How does an antibody grip a surface where acids and bases lie side by side? That was the chemical problem on this putative selenoprotein from Halosimplex. The site spread over helices, strands and loops, mixing arginines and carboxylates with small nonpolar side chains, and any polar group buried there would need a partner to replace its water.

The target sequence was: MTTVTLTYCVPCGFRERALDTQQAILTSLEGQIDRFELVMGDHGVFRVEVGDEIVYDKERDTFDIDAIVRTVRGEL

We began with this antibody Fv: VH: EVKLVESGGGLGQPGGSLRLSCATSGFTFSDFDMNWARQPPGKALEWLGFILAKSLKETTEYSASVKGRFTISRDNSQGILYLQMNTLRAEDSATYYCARQDRVKIDYWGQGTSVTVSS VL: DVLMTQTPLSLPVSLGDQASISCRFSQSLLSSNLIRRFEWYLQKSGQSPKLLIYKASKRASGVPDRFSGSGSGTDFTLKISRVEAEDLGVYYCFQDDYKSATFGGGTKLEIK

Modelled complex:
């Protein structure tokens, strides 16, 4: 069972970025994903995980949707 | 059984062109990213570029050393990877390898094909 | 651009010795994503490269447990606990960031 989780900061106004990121991931990879979770968070969080593996973290990574999609595929 | 076989190497002229092929078998070619690398005689390996799987639109990226001169393409129906080498230089003389990338790891390499560009 | 330095270039050993090979980056460009794409390869004389370690520390299928990889940030190490004759050859580190990739300069593991 492959779960992708996108956690984003609600008060930061990241909803549109989160939905754009989700759409990019699903457009390419939905056939390989069993479950996609959007998780509402705070304190500036914006993070993508495959299972327990963090594949994008705003604090450490440059935001690049194409790179995020390729990294998610790498962990499926 | 995964198999990669490069061909098309040989003698080239400066400013000329060569096209290398990598015939694959034993896996669903279109699902994998593919890489080209080279190794001049007695020198270190050098990554040249990749072409992504069909699901990621077969996007290519190149090392600075070959960008604008070399083009990677793939024929997913025949399972063949290509390297078009234009504007050849003496420093392009090397053994050229194709390699399969299974998501995060480059796990299978071909035997290589030799290219010599006369100086 | 980030400079990747592999050391040593030549590593003479006796069979049974422990060997240690290092790759260092000039600055920490290795995020959690980039560490996932750090690998070690062995190229024996006359052969194509063969994957030993991926994701910095995971052994590829069929690789003996005397090989171990470690590191994060700017420093990565490959260790061989007891060198055997079949381990001789040139070792390469490899890193890619989904836009480009680089091999290290190689380390020749050879008999003293």
């Amino acid at each position: 069972m492959t779960t992708v989780t996108l956690t984003y900061c609600v008060p930061c106004g990241f909803r549109e970025r989160a939905l754009d990121t989700q759409q990019a991931i699903l457009t390419s990879l939905e056939g390989q994903i069993d479950r996609f979770e959007l998780v509402m968070g705070d304190h500036g969080v914006f993070r993508v995980e495959v299972g327990d593996e963090i594949v994008y973290d705003k604090e450490r990574d440059t935001f690049d949707i194409d790179a995020i999609v390729r990294t998610v595929r790498g962990e499926l | 059984e995964v198999k990669l076989v490069e061909s098309g190497g040989g003698l080239g002229q400066p400013g000329g062109s060569l096209r290398l092929s990598c015939a694959t078998s034993g896996f669903t070619f279109s699902d994998f990213d593919m890489n080209w690398a080279r190794q001049p005689p007695g020198k270190a390996l050098e990554w040249l570029g990749f072409i992504l799987a069909k699901s990621l639109k077969e996007t290519t990226e190149y090392s600075a050393s070959v960008k604008g001169r070399f083009t990677i393409s793939r024929d997913n129906s025949q399972g063949i990877l290509y390297l078009q080498m234009n504007t050849l230089r003496a420093e392009d003389s090397a053994t050229y390898y194709c390699a399969r990338q299974d998501r995060v790891k480059i796990d299978y390499w071909g035997q290589g094909t030799s290219v010599t560009v006369s100086s | 651009d980030v400079l990747m330095t592999q050391t040593p270039l030549s590593l003479p050993v006796s069979l049974g010795d422990q060997a240690s090979i290092s790759c260092r980056f000039s600055q920490s460009l290795l995020s959690s994503n980039l560490i996932r794409r750090f690998e070690w390869y062995l190229q024996k004389s006359g052969q194509s490269p063969k994957l030993l370690i991926y994701k910095a520390s995971k052994r590829a299928s069929g690789v003996p447990d005397r090989f171990s990889g470690s590191g994060s940030g700017t420093d990565f190490t490959l260790k061989i606990s007891r060198v055997e004759a079949e381990d001789l050859g040139v070792y390469y580190c490899f890193q890619d960031d989904y836009k480009s990739a680089t091999f290290g300069g190689g380390t020749k593991l050879e008999i003293k």

Antibody residues are marked HC for heavy chain or LC for light chain, and numbered sequentially along each. Every structure here was computed and every binding outcome inferred from those models, with nothing measured. A script chose the substitutions, and each mutant was compared with the working design, the best one so far.

The first mutant combined HC L52Y, LC R36E and LC Y98T, and it ranked worse than the starting design. HC L52, in CDR-H2, had rested against target R70, and LC Y98, in CDR-L3, against target R70 and T71. LC R36, in CDR-L1, had formed salt bridges with target E53 and E75. Putting an acid beside those acids was a plausible liability, but the mutant could not be placed reliably, and no substitution could be blamed individually.

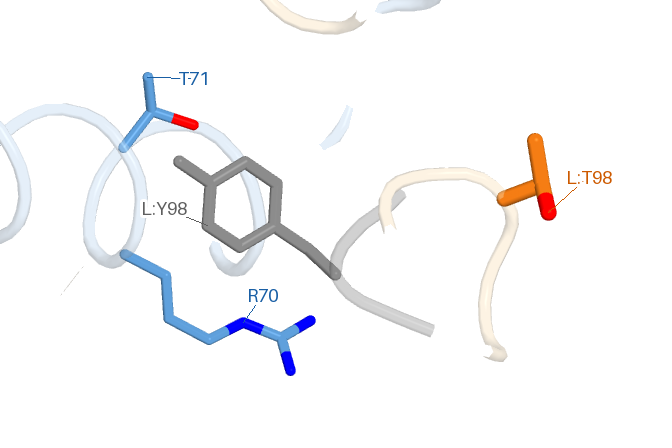
LC Y98T near target R70 and T71, overlaid on the earlier pose, with the old side chain gray, the new one orange and target residues blue. The close-ups each come from a single predicted structure, whose polar contacts are dashed; only those that persist from model to model count as bonds in the text.

Next came HC D33Y, which underperformed in silico. This CDR-H1 aspartate had made a salt bridge with target R73. With tyrosine there, no dependable pose emerged, suggesting that a bulky neutral ring was a poor replacement for a compact counter-charge.

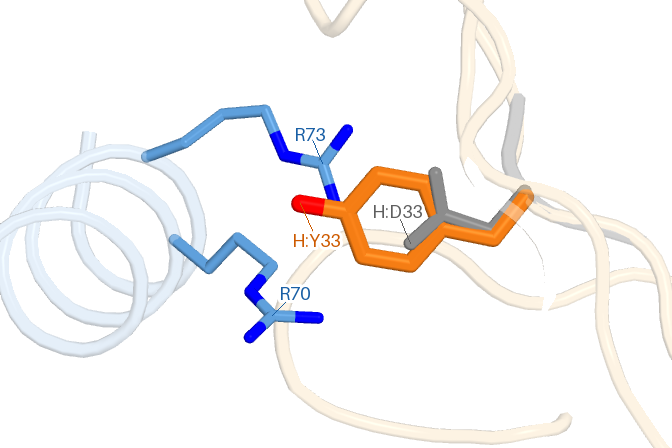
HC D33Y beside target R70 and R73, overlaid on the earlier pose.

With HC S55E and LC L29S together, predicted binding was far stronger. The CDR-H2 serine had only grazed target S28 and R73. Glutamate lay along R73 and formed a salt bridge with it, hydrogen-bonded to target Q32, and used its backbone to bond to target S28. LC position 29 had no steady contact before or after, so the longer, charged HC side chain was the likelier cause, though it was not tested alone. This pair entered the working design.

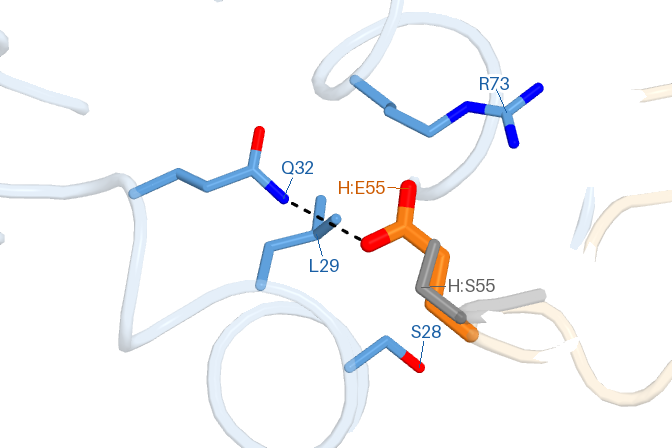
HC S55E among target S28, L29, Q32 and R73.

HC E55M then ranked worse. Methionine kept the backbone hydrogen bond to target S28 but lost the glutamate's interactions with target Q32 and R73. It has similar reach, so the missing ingredient was probably the carboxylate.

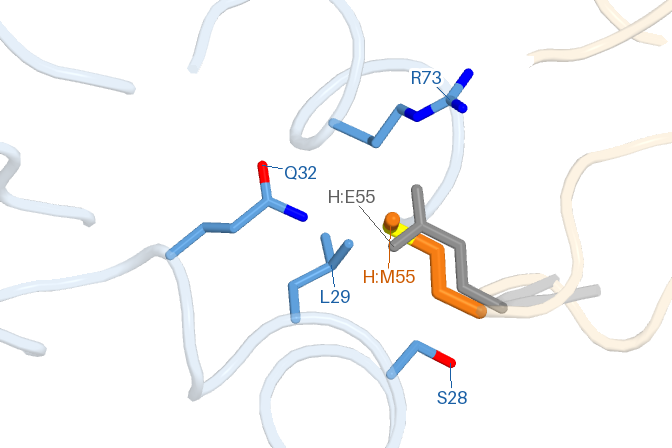
HC E55M with target S28, L29, Q32 and R73.

At the same position, HC E55F was expected to hurt badly. The model could no longer settle on a binding arrangement. Phenylalanine offers neither a charge for target R73 nor a hydrogen-bond acceptor for target Q32, and its rigid bulk may have compounded that loss.

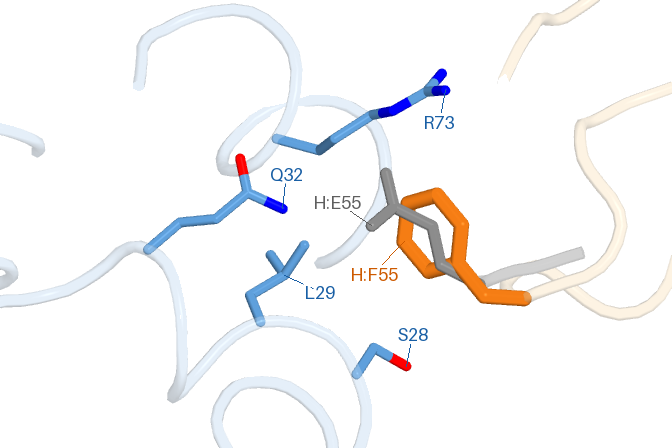
HC E55F with target S28, L29, Q32 and R73.

Pairing HC F50I with LC Y98R made predicted binding much weaker. In the working design, both aromatic residues lay against target R70, and LC Y98 also touched target A67. The mutant had no trustworthy pose. Removing both rings while bringing a positive charge toward an arginine could explain that, although the two effects were not separated.

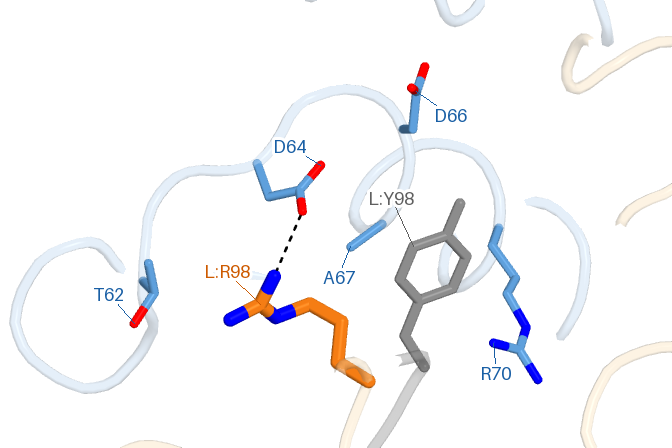
LC Y98R with target T62, D64, D66, A67 and R70.

A mutant carrying HC L56V and HC R103Y ranked far worse. HC L56, in CDR-H2, had leaned on target R70 and R73, while HC R103, in CDR-H3, had hydrogen-bonded to target Q32 and the backbone of R73. Valine shortens the nonpolar reach, and tyrosine gives up a flexible, charged donor. With the pose uncertain, either might have been responsible.

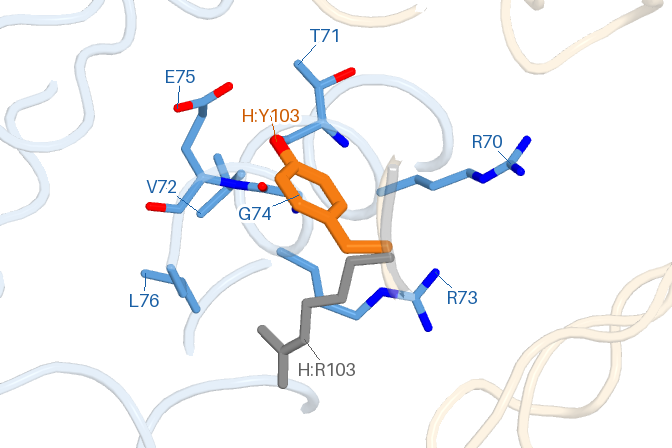
HC R103Y near target R70 through L76, overlaid on the earlier pose.

HC A53L with HC R103K underperformed by a wide margin in silico. Leucine, like the CDR-H2 alanine before it, only brushed target R73. Lysine exchanged the arginine's contacts with target Q32 and R73 for a hydrogen bond to the backbone of target L76. Elsewhere, HC D33 lost a salt bridge it had acquired with target R70, HC F50 left that same arginine, and HC E55 lost target Q32. The disturbance thus spread beyond the substituted residues.

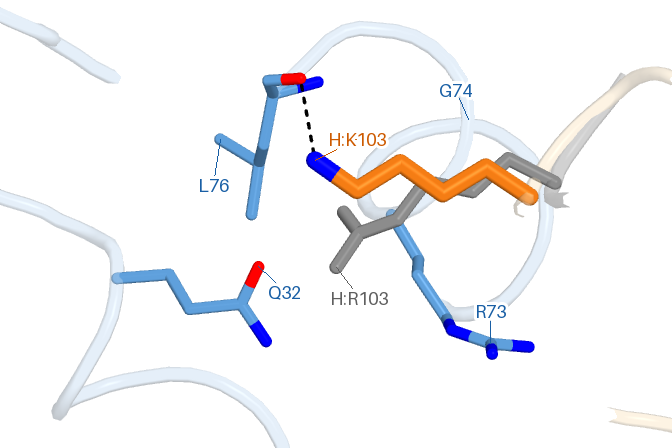
HC R103K with target Q32, R73, G74 and L76.

The combination of HC F29L, HC R103K and LC Y98V outperformed the working design in silico. LC V98 retained the tyrosine's packing on target A67 and R70 and its backbone hydrogen bond to R70, while adding contact with target T71. A compact side chain seemed to suit that helix face. HC K103 again bonded to the backbone of target L76, and HC position 29 made no steady contact either way. The credit could not be divided, but lysine was evidently tolerable in this company. All three were carried forward.

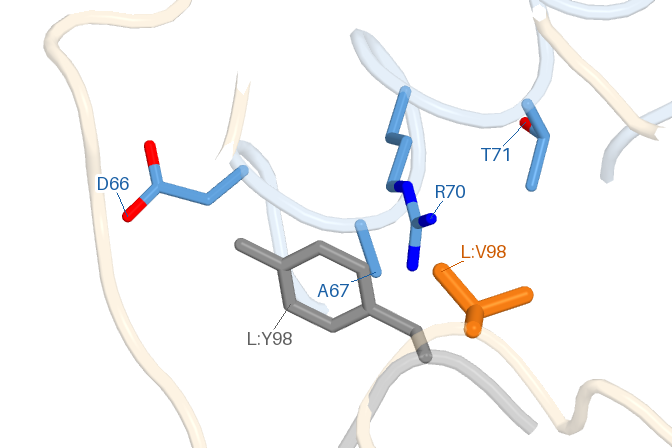
LC Y98V with target D66, A67, R70 and T71.

For HC E55S, HC K103R and LC L30P together, predicted binding was far weaker. Serine kept only the backbone bond to target S28, giving up target Q32 and R73 as methionine had. Arginine preserved the lysine's bond to the target L76 backbone. Proline removed a faint CDR-L1 contact with target R60, and LC V98 slipped off target T71. The lost carboxylate was the natural suspect, though proline may also have reshaped its loop.

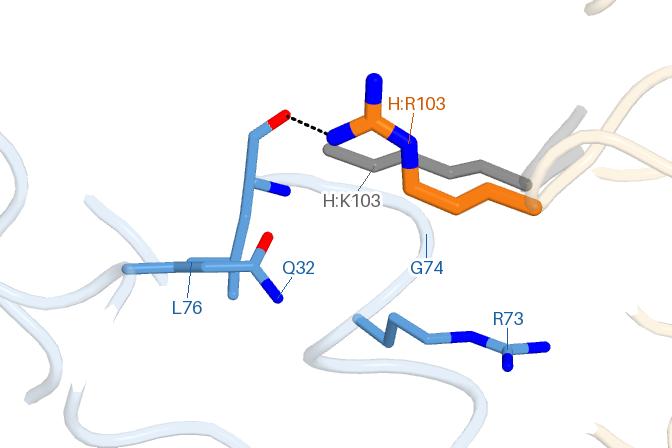
HC K103R with target Q32, R73, G74 and L76.

LC V98I, on its own, was expected to hurt. Isoleucine still touched target A67 and kept the backbone bond to target R70, but no longer packed against R70 or T71. One extra carbon apparently spoiled the fit, so shape seemed to matter more here than added hydrophobicity.

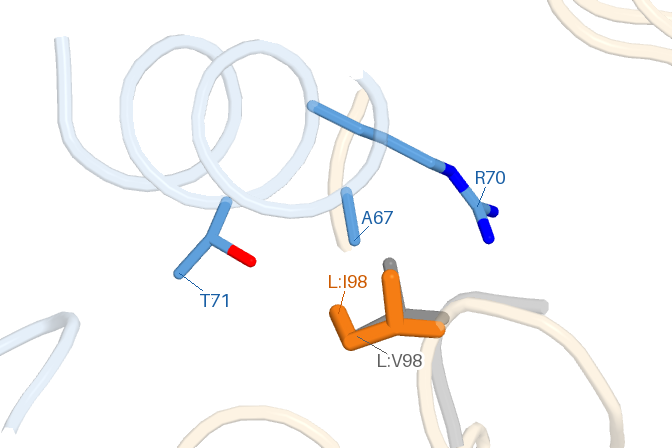
LC V98I with target A67, R70 and T71.

Changing CDR-H2 with HC F50P, HC L52I and HC K57N gave a mutant that ranked worse. Isoleucine maintained the leucine's contact with target R70, but proline lost the phenylalanine's, and asparagine dropped a glancing touch on target T27. HC E61 gained a salt bridge to target R70, yet HC D33 lost its own, LC K99 brought a like charge near that arginine, and HC E55 lost its bridge to target R73. The new ion pair apparently did not repay the disruption.

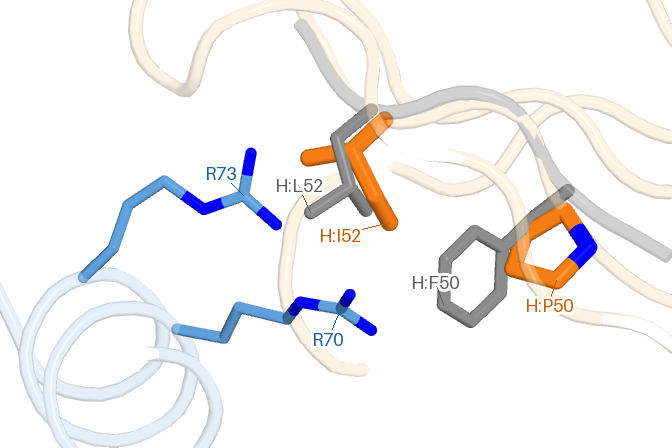
HC L52I and HC F50P beside target R70 and R73.

The single substitution LC L30F made predicted binding stronger. Leucine had scarcely reached target R60, whereas phenylalanine settled against target T62, D64 and A67, where a loop meets a helix. Next door, LC S29 gained a backbone-to-backbone hydrogen bond with T62, although LC S32 lost a contact with target V55. The broad ring probably covered surface that leucine had left unused, and this became the working design.

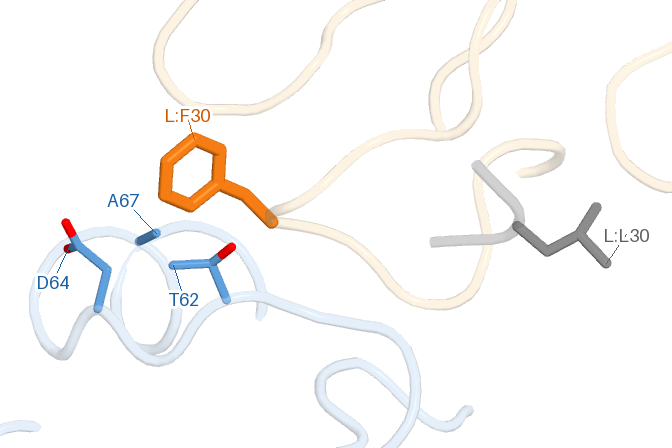
LC L30F with target T62, D64 and A67, the earlier binder overlaid on the new pose.

LC L34R, LC I35D and LC A101G, introduced together, were expected to help. None of these CDR-L1 and CDR-L3 positions touched the target steadily, before or after, so their own contacts did not explain the result. However, LC S31 gained packing and a backbone hydrogen bond with target R60, and HC K103 came to rest on target G74. An indirect adjustment of the loops was one possibility. The working design took on all three.

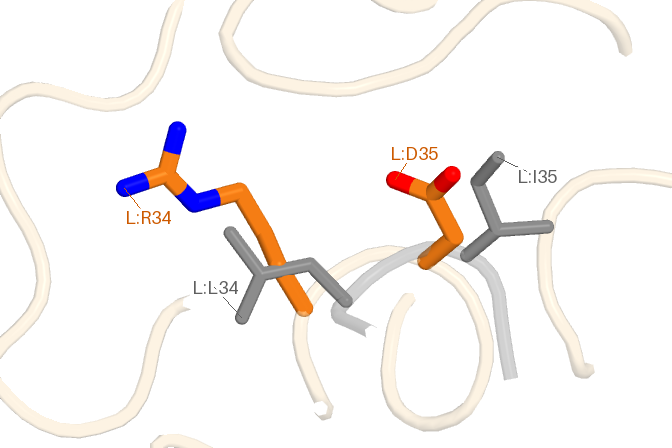
LC L34R and LC I35D, with no target residue close enough to be drawn.

Combining HC D33Y, LC F30V and LC S31D ranked far worse. HC D33 had been bridging target R70 and R73, LC F30 had covered target D64 and A67, and LC S31 had bonded through its backbone to target R60 and D61. No convincing pose remained. HC D33Y had already been unfavorable alone, and shrinking the ring while placing an acid near target D61 may have added to the cost.

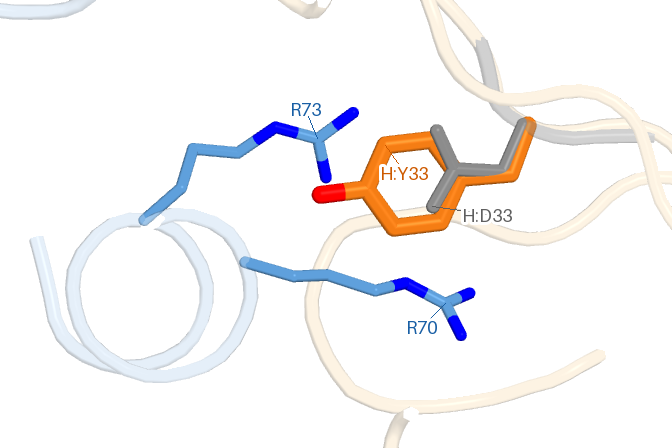
HC D33Y beside target R70 and R73, overlaid on the earlier pose.

LC S31Y underperformed in silico. Tyrosine kept the backbone hydrogen bond to target D61 but lost the serine's contacts with target R60. Along CDR-L1, LC N33 and LC R36 also lost their hydrogen bonds to the backbone of target V55 and I54, respectively. The larger side chain probably nudged the loop away from that strand.

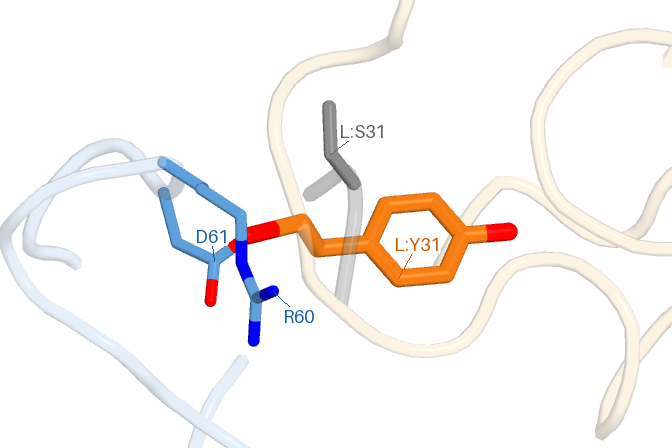
LC S31Y with target R60 and D61.

The best design overall therefore carried HC F29L, S55E and R103K, with LC L29S, L30F, L34R, I35D, Y98V and A101G. It ranked far better than the start, and its interface was modelled with confidence.

Its sequence was: VH: EVKLVESGGGLGQPGGSLRLSCATSGFTLSDFDMNWARQPPGKALEWLGFILAKELKETTEYSASVKGRFTISRDNSQGILYLQMNTLRAEDSATYYCARQDKVKIDYWGQGTSVTVSS VL: DVLMTQTPLSLPVSLGDQASISCRFSQSSFSSNRDRRFEWYLQKSGQSPKLLIYKASKRASGVPDRFSGSGSGTDFTLKISRVEAEDLGVYYCFQDDVKSGTFGGGTKLEIK

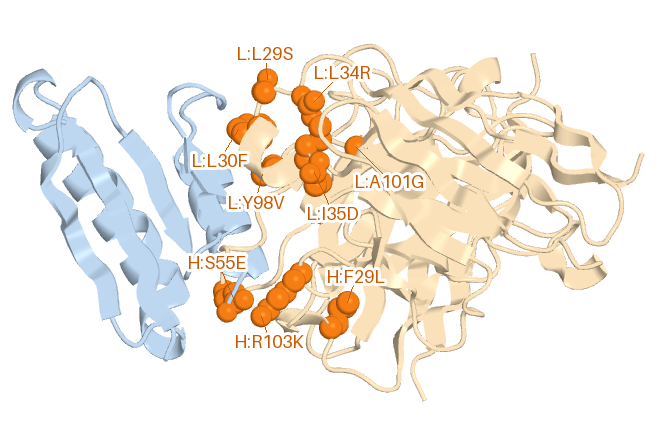
The whole final complex, with the target pale blue, the binder pale orange and side chains that differ from the start as orange spheres.

So what did this target want? The predictions favored meeting its helical arginines, R70 and R73, with both charge and packing. Carboxylates at HC 33 and HC 55 had the clearest support, with LC D96 also pairing with target R70, and HC F50, L52 and L56 supplying nonpolar cover. The target's acids were met by bases, E53 and E75 by LC R36 and D64 by LC K99, though neither was tested in isolation. At HC 103, lysine or arginine could donate a hydrogen bond to the target backbone.

Elsewhere, the models favored the right size: a compact valine at LC 98 against target A67, R70 and T71, an aromatic ring at LC 30 over target D64 and A67, and a small serine at LC 31 beside target R60 and D61. They argued against trading either HC acid for a neutral side chain, against isoleucine at LC 98 or tyrosine at LC 31 and, more tentatively, against setting like charges face to face.